Engineer: The target is a NifB/NifX family molybdenum-iron cluster-binding protein from Methanomicrobiaceae.

Target sequence: MKIAVAKDENIVAEHFGHCHQYALFTVENNQIIEEKLLDAPEHAPGVIPKFLSENGANVVLAGGMGQGAISLFNEMGITVYLGVCGTIEEAIQKYIDGSLVSGQNVCDH

Starting antibody Fv, numbered sequentially along each chain: VH: EVQLVQSGGGLVQPGRSLRLSCTASGFTFSDYEMSWVRQAPGKGLEWVGFIRTKLVRYTTEYAASVKGRFTISRDDSKSIAYLQMNSLKTEDTAVYYCTRETDTKSYWGQGTLVTVSS VL: DVVMTQSPLSLPVTPGEPASISCRSSQSLVNNNGKTYLDWYLQKPGQSPQLLIYLASNRASGVPDRFSGSGSGTDFTLKISRVEAEDVGVYYCMQNLHNSRITFGPGTKVDIK

Predicted starting complex, target first:
């Protein structure tokens, strides 16, 4: 299973589509077995969701995300957690142990 | 700017040990895997191994030629990667490079010569 | 491990003429994400290796556009449209398909002749 986290330094990025990197974690048997840093492609409609899907993401963690991206992830069968705060380490660990709660979308109007 | 500055090489007899250091600056060291690559005199590049990040529990991979003799470690608080070389053989004589890569960029240290000779 | 080969191993060139280097892998370098994990490095005399081409066809920052990479699967080519004197050195292809065992080609030495 692969989990993508929108990255701003060591914290979860507030805006899914405005970060420079994504951290892609591969998890097996509740352990992280690989972490890959992905440089964000150029911003355009649908580019980031397709990019993460092509990299094998099953789950995405971010602070907020536009409704268009949410819809694309849903169509791709990719689970989205919103309102995710704090360090990437805290977020990924909460996801793995089942304690991460999807919160309010920061970008929801 | 990204910099990788290496130290710790030299002349050593077979069977002895050396530790190489690679000091990083200009980036968040703890976010990146660090690799070692060597080049024997007049020969091509050979990957030695790498060490993963804290979130992957600092797991390591090694080339078969060095596995069991070489140990890669890191100190994220000092931004230093290490290559501990034990039971050195004459065929380990090479310039050793530390590297940091992403899928779009590569940075290499200046290289450190290790000579294993009687 | 993925075995990488290069042809030729030595390439004497005349400045202003084109040059071409082949690289082959023992298995496909195309990942499930559709990307091809084949890089080219240049090691100029007395220097550390420098990234030239990444993901088979993309020039690294600061690399002149006379360098181009192509290929997919197991067969790859680096082309220099017009060789210049500063292009001398050893060219290596490298694979990092599985992020576990990186392997290099044997190198192609390019020299002015």
């Amino acid at each position: 299973m692969k989990i993508a986290v929108a990255k701003d330094e060591n914290i979860v990025a507030e805006h899914f589509g405005h970060c420079h990197q994504y951290a892609l974690f591969t998890v097996e048997n509740n352990q992280i077995i690989e972490e890959k840093l992905l440089d964000a492609p150029e911003h355009a409609p649908g580019v980031i969701p397709k990019f993460l899907s092509e990299n094998g993401a099953n789950v995405v963690l971010a602070g907020g995300m536009g409704q268009g991206a949410i819809s694309l992830f849903n169509e791709m069968g990719i689970t989205v957690y919103l309102g995710v705060c704090g360090t990437i380490e805290e977020a990924i660990q909460k996801y793995i142990d089942g304690s991460l709660v999807s919160g309010q979308n920061v970008c929801d109007h | 700017e990204v910099q990788l500055v290496q130290s710790g090489g030299g002349l050593v007899q077979p069977g002895r040990s050396l530790r190489l250091s690679c000091t990083a600056s200009g980036f968040t060291f703890s976010d990146y895997e660090m690799s070692w690559v060597r080049q024997a005199p007049g020969k091509g590049l050979e990957w030695v191994g790498f060490i993963r990040t804290k979130l992957v529990r600092y797991t390591t991979e090694y080339a078969a030629s060095v596995k069991g003799r070489f140990t890669i470690s890191r100190d994220d608080s000092k931004s230093i990667a290490y290559l501990q070389m034990n039971s050195l053989k004459t065929e380990d004589t090479a310039v050793y490079y530390c590297t940091r890569e992403t899928d779009t960029k590569s940075y290499w240290g200046q290289g450190t010569l290790v000579t294993v000779s009687s | 491990d993925v075995v990488m080969t290069q042809s030729p191993l030595s390439l004497p060139v005349t400045p202003g003429e084109p040059a071409s280097i082949s690289c082959r892998s023992s298995q496909s370098l195309v990942n499930n994400n559709g990307k091809t994990y084949l890089d080219w490095y240049l090691q100029k005399p007395g220097q550390s290796p420098q990234l030239l081409i990444y993901l088979a066809s993309n020039r690294a920052s600061g690399v002149p556009d006379r360098f181009s990479g192509s290929g997919s699967g197991t067969d790859f080519t680096l082309k220099i449209s017009r060789v210049e004197a500063e292009d001398v050195g050893v060219y290596y292809c490298m694979q990092n398909l599985h992020n576990s065992r990186i392997t290099f080609g044997p190198g192609t030495k390019v020299d002015i002749k």

Analyst: All structures and effects on binding here are computed predictions, not measurements.

Engineer: What does heavy-chain Leu55Ala with light-chain Asn32Asp/Asn33Gly/Asn99Ala do?

Analyst: Leu55 packs against target Phe25 and Glu89, Asn33 rests on target Glu54 and Asn55, and Asn99 hydrogen-bonds to target Glu34. Asn32 has no steady partner. Predicted binding is sharply reduced, with no reliable pose. Lost packing may contribute, but no single change can be blamed.

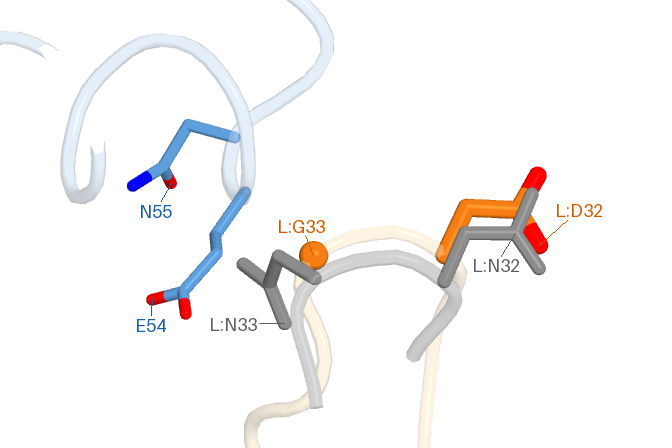
Light-chain Asn32Asp/Asn33Gly overlaid on the earlier pose near target Glu54 and Asn55, with old side chains gray, new ones orange and target residues blue. Throughout, dashed lines are the polar contacts of just the one model drawn; the description keeps to bonds found in a majority of the models.

Engineer: And heavy-chain Asp31Asn/Tyr32Arg/Arg52Tyr/Thr53Ser?

Analyst: Asp31 forms a salt bridge with target Lys7, Tyr32 lies against target Leu37, Arg52 grazes target Ile33, and Thr53 hydrogen-bonds to target Glu35. The mutant is expected to hurt badly. It has no dependable placement, perhaps because charge pairing and aromatic packing are disturbed together.

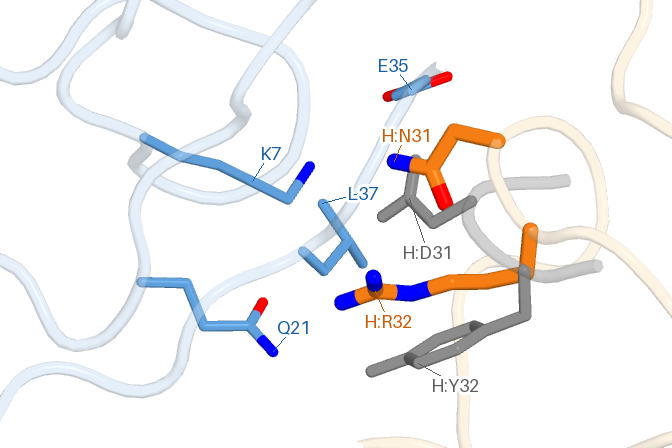
Heavy-chain Asp31Asn/Tyr32Arg overlaid on the earlier pose, with target Lys7, Gln21, Glu35 and Leu37.

Engineer: What about light-chain Asn99Leu alone, replacing the CDR-L3 hydrogen bond to target Glu34?

Analyst: That is computed to be strongly unfavorable, and the pose becomes uncertain. A branched hydrocarbon probably sits poorly beside a carboxylate.

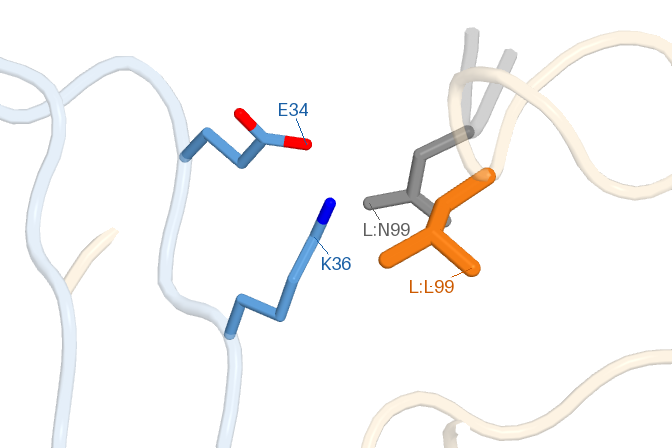
Light-chain Asn99Leu overlaid on the earlier pose, with target Glu34 and Lys36.

Engineer: Suppose light-chain Asn99Gly removes that side chain entirely?

Analyst: Predicted binding is essentially unchanged, so the starting sequence remains the working design. Glycine makes no steady contact. The hydrogen bond thus looks dispensable, and leucine's problem is more likely its greasy bulk.

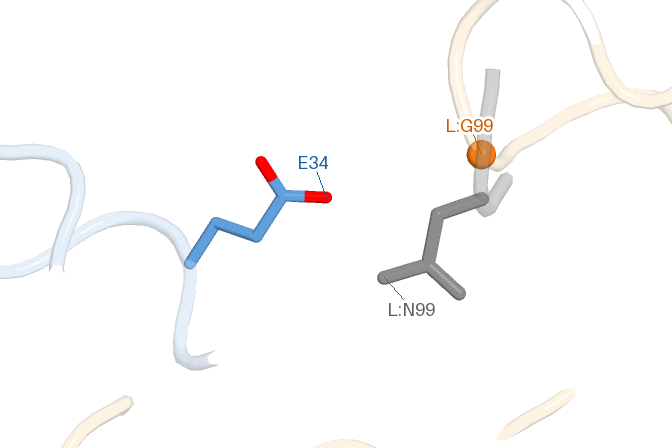
Light-chain Asn99Gly beside target Glu34.

Engineer: How does heavy-chain Thr53Pro with light-chain Asn32Phe/Asn33Gly/Asn99Asp fare?

Analyst: Thr53 and Asn99 hydrogen-bond to target Glu35 and Glu34 respectively, Asn33 meets target Glu54 and Asn55, and Asn32 is unengaged. Predicted binding is greatly reduced, without a trustworthy pose. Proline could distort CDR-H2 and aspartate could repel target Glu34, though neither is tested alone.

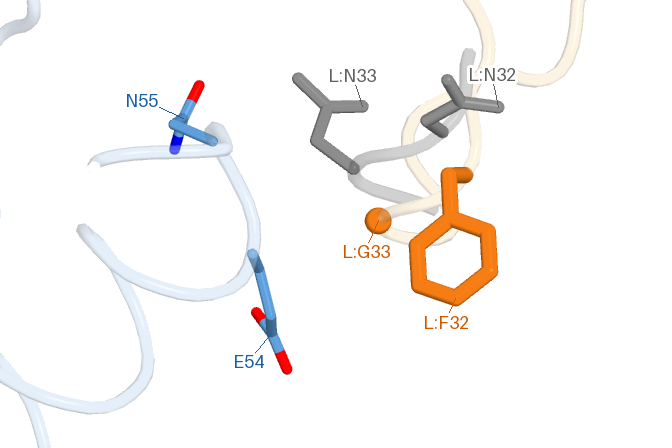
Light-chain Asn32Phe/Asn33Gly overlaid on the earlier pose, with target Glu54 and Asn55.

Engineer: What happens with heavy-chain Arg57Met?

Analyst: This CDR-H2 arginine leans on target Gln31 and hydrogen-bonds to the backbone of target Ile32. The change is expected to hurt severely. No convincing pose emerges, plausibly because methionine has neither the hydrogen-bond donors nor the positive charge to suit this acidic strand.

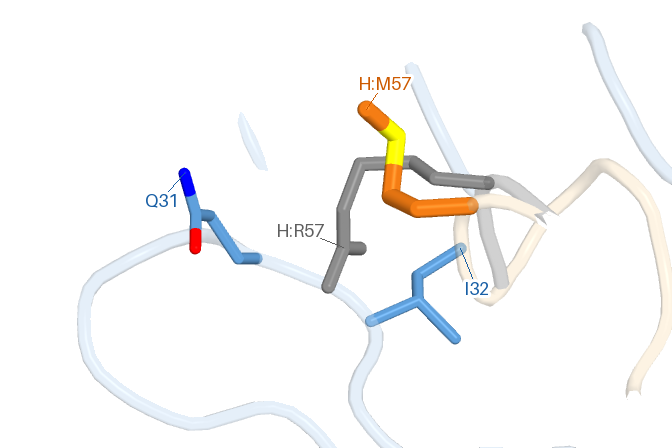
Heavy-chain Arg57Met with target Gln31 and Ile32.

Engineer: And heavy-chain Glu33Lys/Leu55Ile/Asp103Asn with light-chain Tyr54Asn?

Analyst: Glu33 only brushes target Glu35, and Leu55 sits against target Phe25 and Glu89. Neither Asp103 in CDR-H3 nor the framework Tyr54 has a steady contact. Predicted binding is improved, and this becomes the working design.

Lys33 forms a salt bridge with target Glu34. Ile55 keeps leucine's partners and adds target Ile32, Glu35 and Ile92. Asn103 packs against target Leu38 and Asp39 and hydrogen-bonds to the latter's backbone, while light-chain Asn54 stays unengaged. Heavy-chain Arg52 also gains a salt bridge to target Glu34, and heavy-chain Thr102 gains packing on target Asp39. Removing two negative charges and adding a positive one probably suits this acidic surface, but the credit belongs to the group.

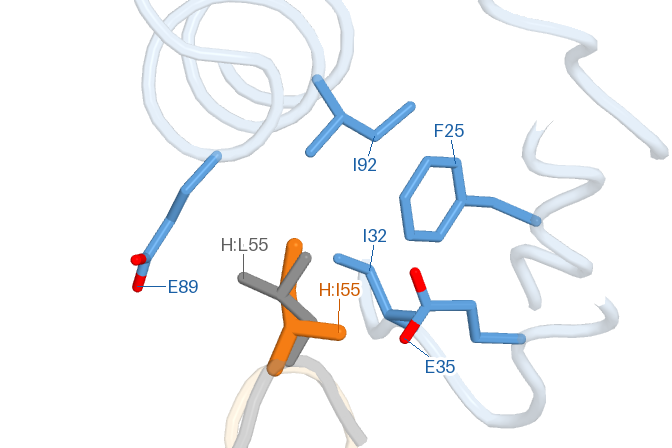
Heavy-chain Leu55Ile with target Phe25, Ile32, Glu35, Glu89 and Ile92.

Engineer: From there, what of heavy-chain Arg52Phe/Thr102Arg/Asn103Gly with light-chain Tyr37Arg?

Analyst: Besides its salt bridge, Arg52 hydrogen-bonds to the backbone of target Ile33. Thr102 and Asn103 both hydrogen-bond to target Asp39, and Tyr37 skims target Lys36 and Asn55. The combination is computed to be highly unfavorable and has no reliable pose. Added positive charge apparently cannot make up for disrupting specific polar contacts.

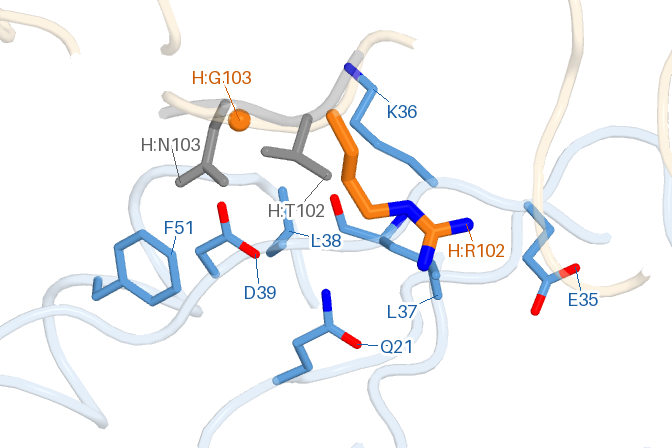
Heavy-chain Thr102Arg/Asn103Gly overlaid on the earlier pose, with target residues including Leu37, Leu38 and Asp39.

Engineer: What does heavy-chain Asn103Lys do by itself, where asparagine meets target Leu38 and Asp39?

Analyst: Predicted binding is much reduced, and the placement is doubtful. Despite the nearby acid, a long lysine may be unable to reproduce the short amide's backbone hydrogen bond.

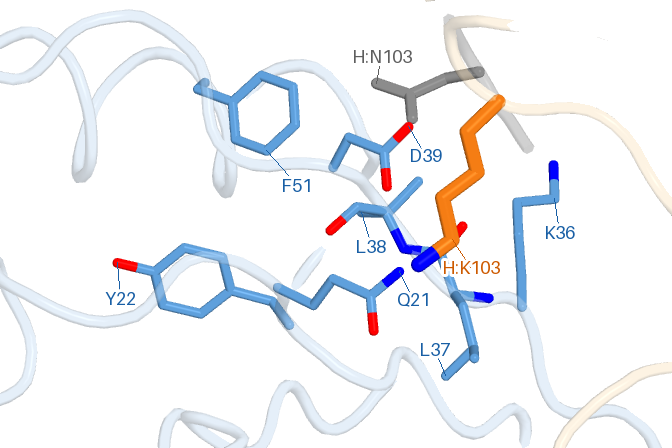
Heavy-chain Asn103Lys overlaid on the earlier pose, with target residues including Leu38, Asp39 and Phe51.

Engineer: How does light-chain Asn99Leu behave in this working design?

Analyst: Here Asn99 both packs against and hydrogen-bonds to target Glu34. Leucine is again expected to hurt badly, leaving no credible pose. It may crowd an acid that now pairs with heavy-chain Lys33 and Arg52.

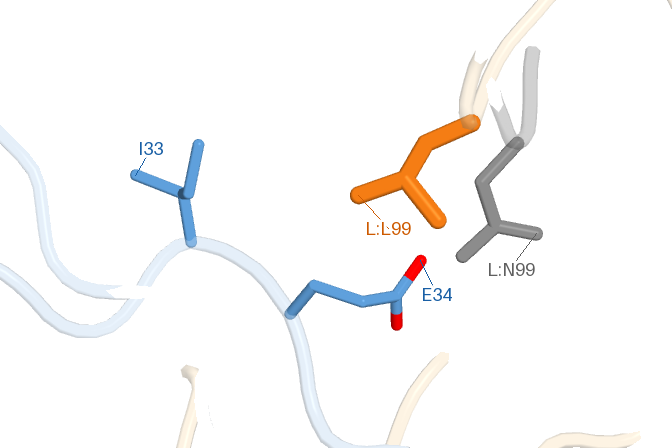
Light-chain Asn99Leu overlaid on the earlier pose, with target Ile33 and Glu34.

Engineer: And heavy-chain Ile55Met/Asn103Lys/Thr104Ile with light-chain Asn33Asp?

Analyst: Ile55 nestles by target Phe25, Ile32 and Ile92, Asn103 and Thr104 hydrogen-bond to target Asp39, and Asn33 now touches target Gly56. Predicted binding is heavily reduced, with the pose unresolved. Asn103Lys alone does similar damage, so this says little about the other changes.

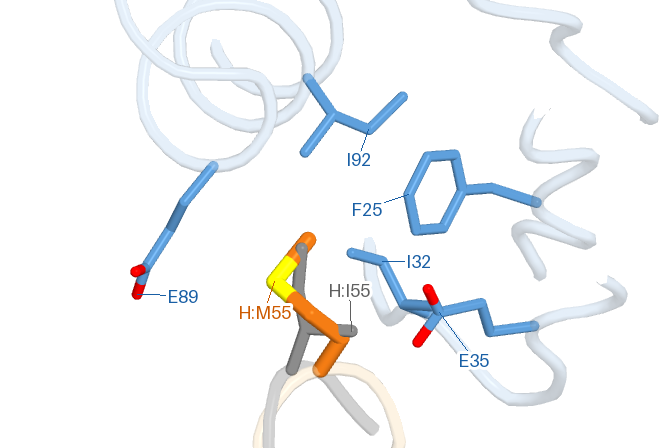
Heavy-chain Ile55Met with target Phe25, Ile32, Glu35, Glu89 and Ile92.

Engineer: What about heavy-chain Asn103Val, at that same contact with target Leu38 and Asp39?

Analyst: Valine is computed to be very unfavorable, and no firm pose results. It is compact but has no side-chain hydrogen-bonding group, so small size alone seems insufficient.

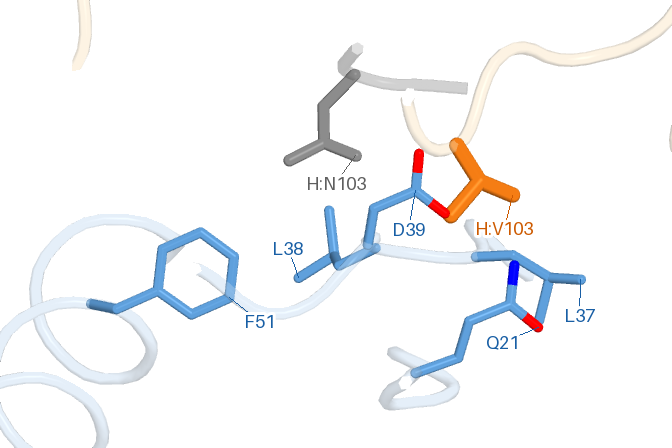
Heavy-chain Asn103Val overlaid on the earlier pose, with target Gln21, Leu37, Leu38, Asp39 and Phe51.

Engineer: And heavy-chain Asn103Leu, which is closer to asparagine in shape?

Analyst: Predicted binding is again sharply reduced, with an uncertain placement. That points to the amide's polarity mattering beside target Asp39.

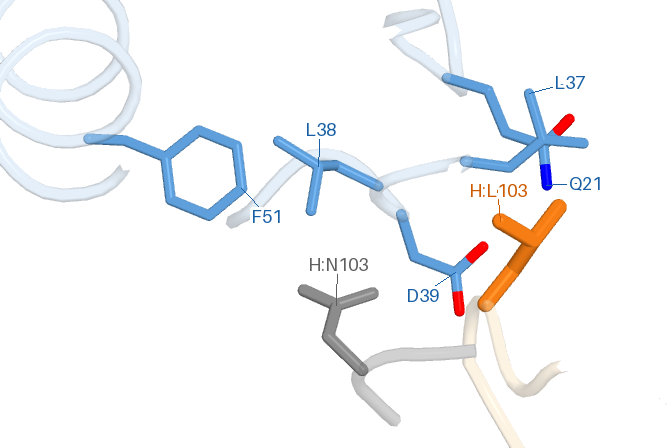
Heavy-chain Asn103Leu overlaid on the earlier pose, with target Gln21, Leu37, Leu38, Asp39 and Phe51.

Engineer: Heavy-chain Asn103Trp puts a ring there instead. What follows?

Analyst: It is expected to hurt greatly, and gives no dependable pose. Tryptophan can donate a hydrogen bond but is probably too bulky. Across the series, a short, neutral, polar side chain appears to fit best.

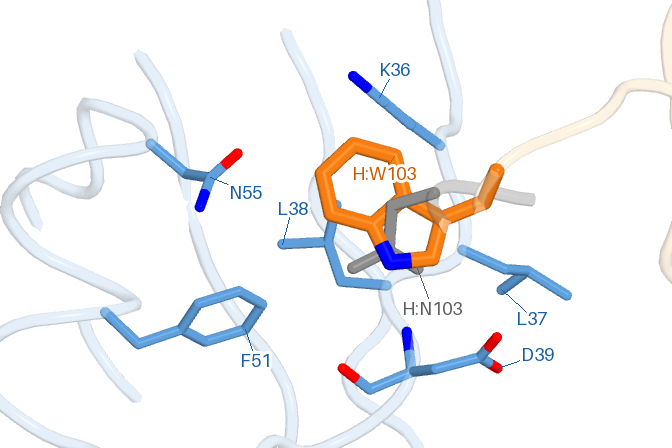
Heavy-chain Asn103Trp with target residues including Leu38, Asp39, Phe51 and Asn55.

Engineer: What does light-chain Lys35Leu do?

Analyst: This CDR-L1 lysine lies against target Glu54 in a helix. The change is computed to be favorable and joins the working design. Leucine packs on target Asn55, and heavy-chain Arg57 regains packing on target Gln31. The lysine shows no salt bridge, so its charge may be expendable while leucine supplies a better-fitting surface. The contacts don't explain the distant gain.

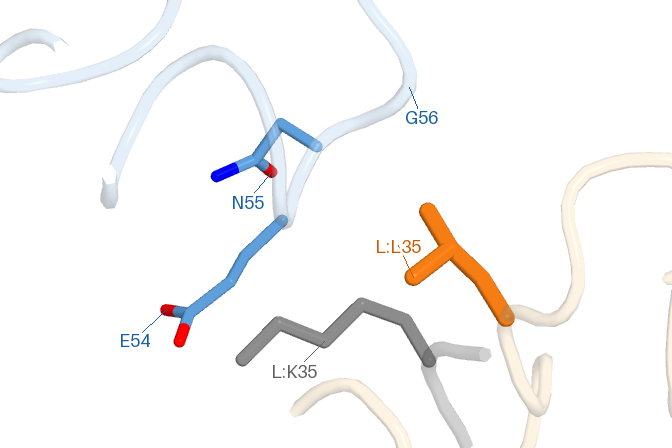
Light-chain Lys35Leu with target Glu54, Asn55 and Gly56.

Engineer: And light-chain Tyr37Glu?

Analyst: Tyr37, also in CDR-L1, makes only glancing contact with target Lys2 at this point. Predicted binding is improved, and the change is kept. Glutamate forms a salt bridge with target Lys36. Light-chain Asn33 gains packing on target Lys2, while heavy-chain Ile55 loses its contact with target Glu35. An acid likely works here because it faces a basic spot on a largely acidic strand.

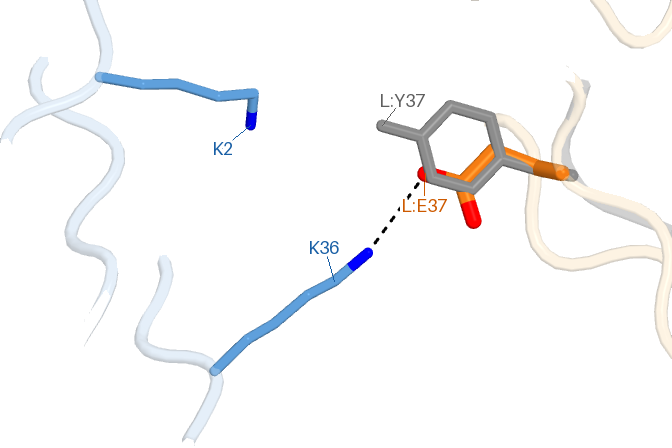
Light-chain Tyr37Glu with target Lys2 and Lys36.

Engineer: Which design comes out best overall?

Analyst: The one carrying heavy-chain Glu33Lys/Leu55Ile/Asp103Asn and light-chain Lys35Leu/Tyr37Glu/Tyr54Asn. Its predicted binding is greatly improved over the start, and its interface is modelled with confidence.

Final sequence: VH: EVQLVQSGGGLVQPGRSLRLSCTASGFTFSDYKMSWVRQAPGKGLEWVGFIRTKIVRYTTEYAASVKGRFTISRDDSKSIAYLQMNSLKTEDTAVYYCTRETNTKSYWGQGTLVTVSS VL: DVVMTQSPLSLPVTPGEPASISCRSSQSLVNNNGLTELDWYLQKPGQSPQLLINLASNRASGVPDRFSGSGSGTDFTLKISRVEAEDVGVYYCMQNLHNSRITFGPGTKVDIK

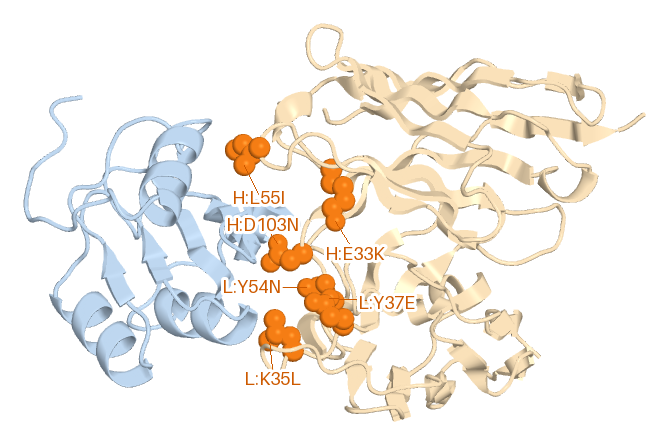
The whole final complex, with the target pale blue, the binder pale orange and side chains that differ from the start as orange spheres.

Engineer: So what does this target want from a binder?

Analyst: The predictions favor matching the target's strand residues from Gln31 to Asp39 one by one. On the heavy chain, that means positive Lys33 and Arg52 at target Glu34, Thr53 hydrogen-bonding to target Glu35, and Arg57 reaching the backbone of target Ile32. Hydrophobic Ile55 and Val56 cover the patch around target Phe25 and Ile32, Tyr32 covers target Leu37, and the short polar Thr102, Asn103 and Thr104 surround target Asp39.

Acids are favored opposite lysines, with heavy-chain Asp31 at target Lys7 and light-chain Glu37 at target Lys36. Light-chain Leu35 supplies packing against target Glu54 and Asn55.

The predictions disfavor methionine at heavy-chain 57, long or hydrophobic side chains at heavy-chain 103, and leucine at light-chain 99, where glycine is tolerated in the starting design.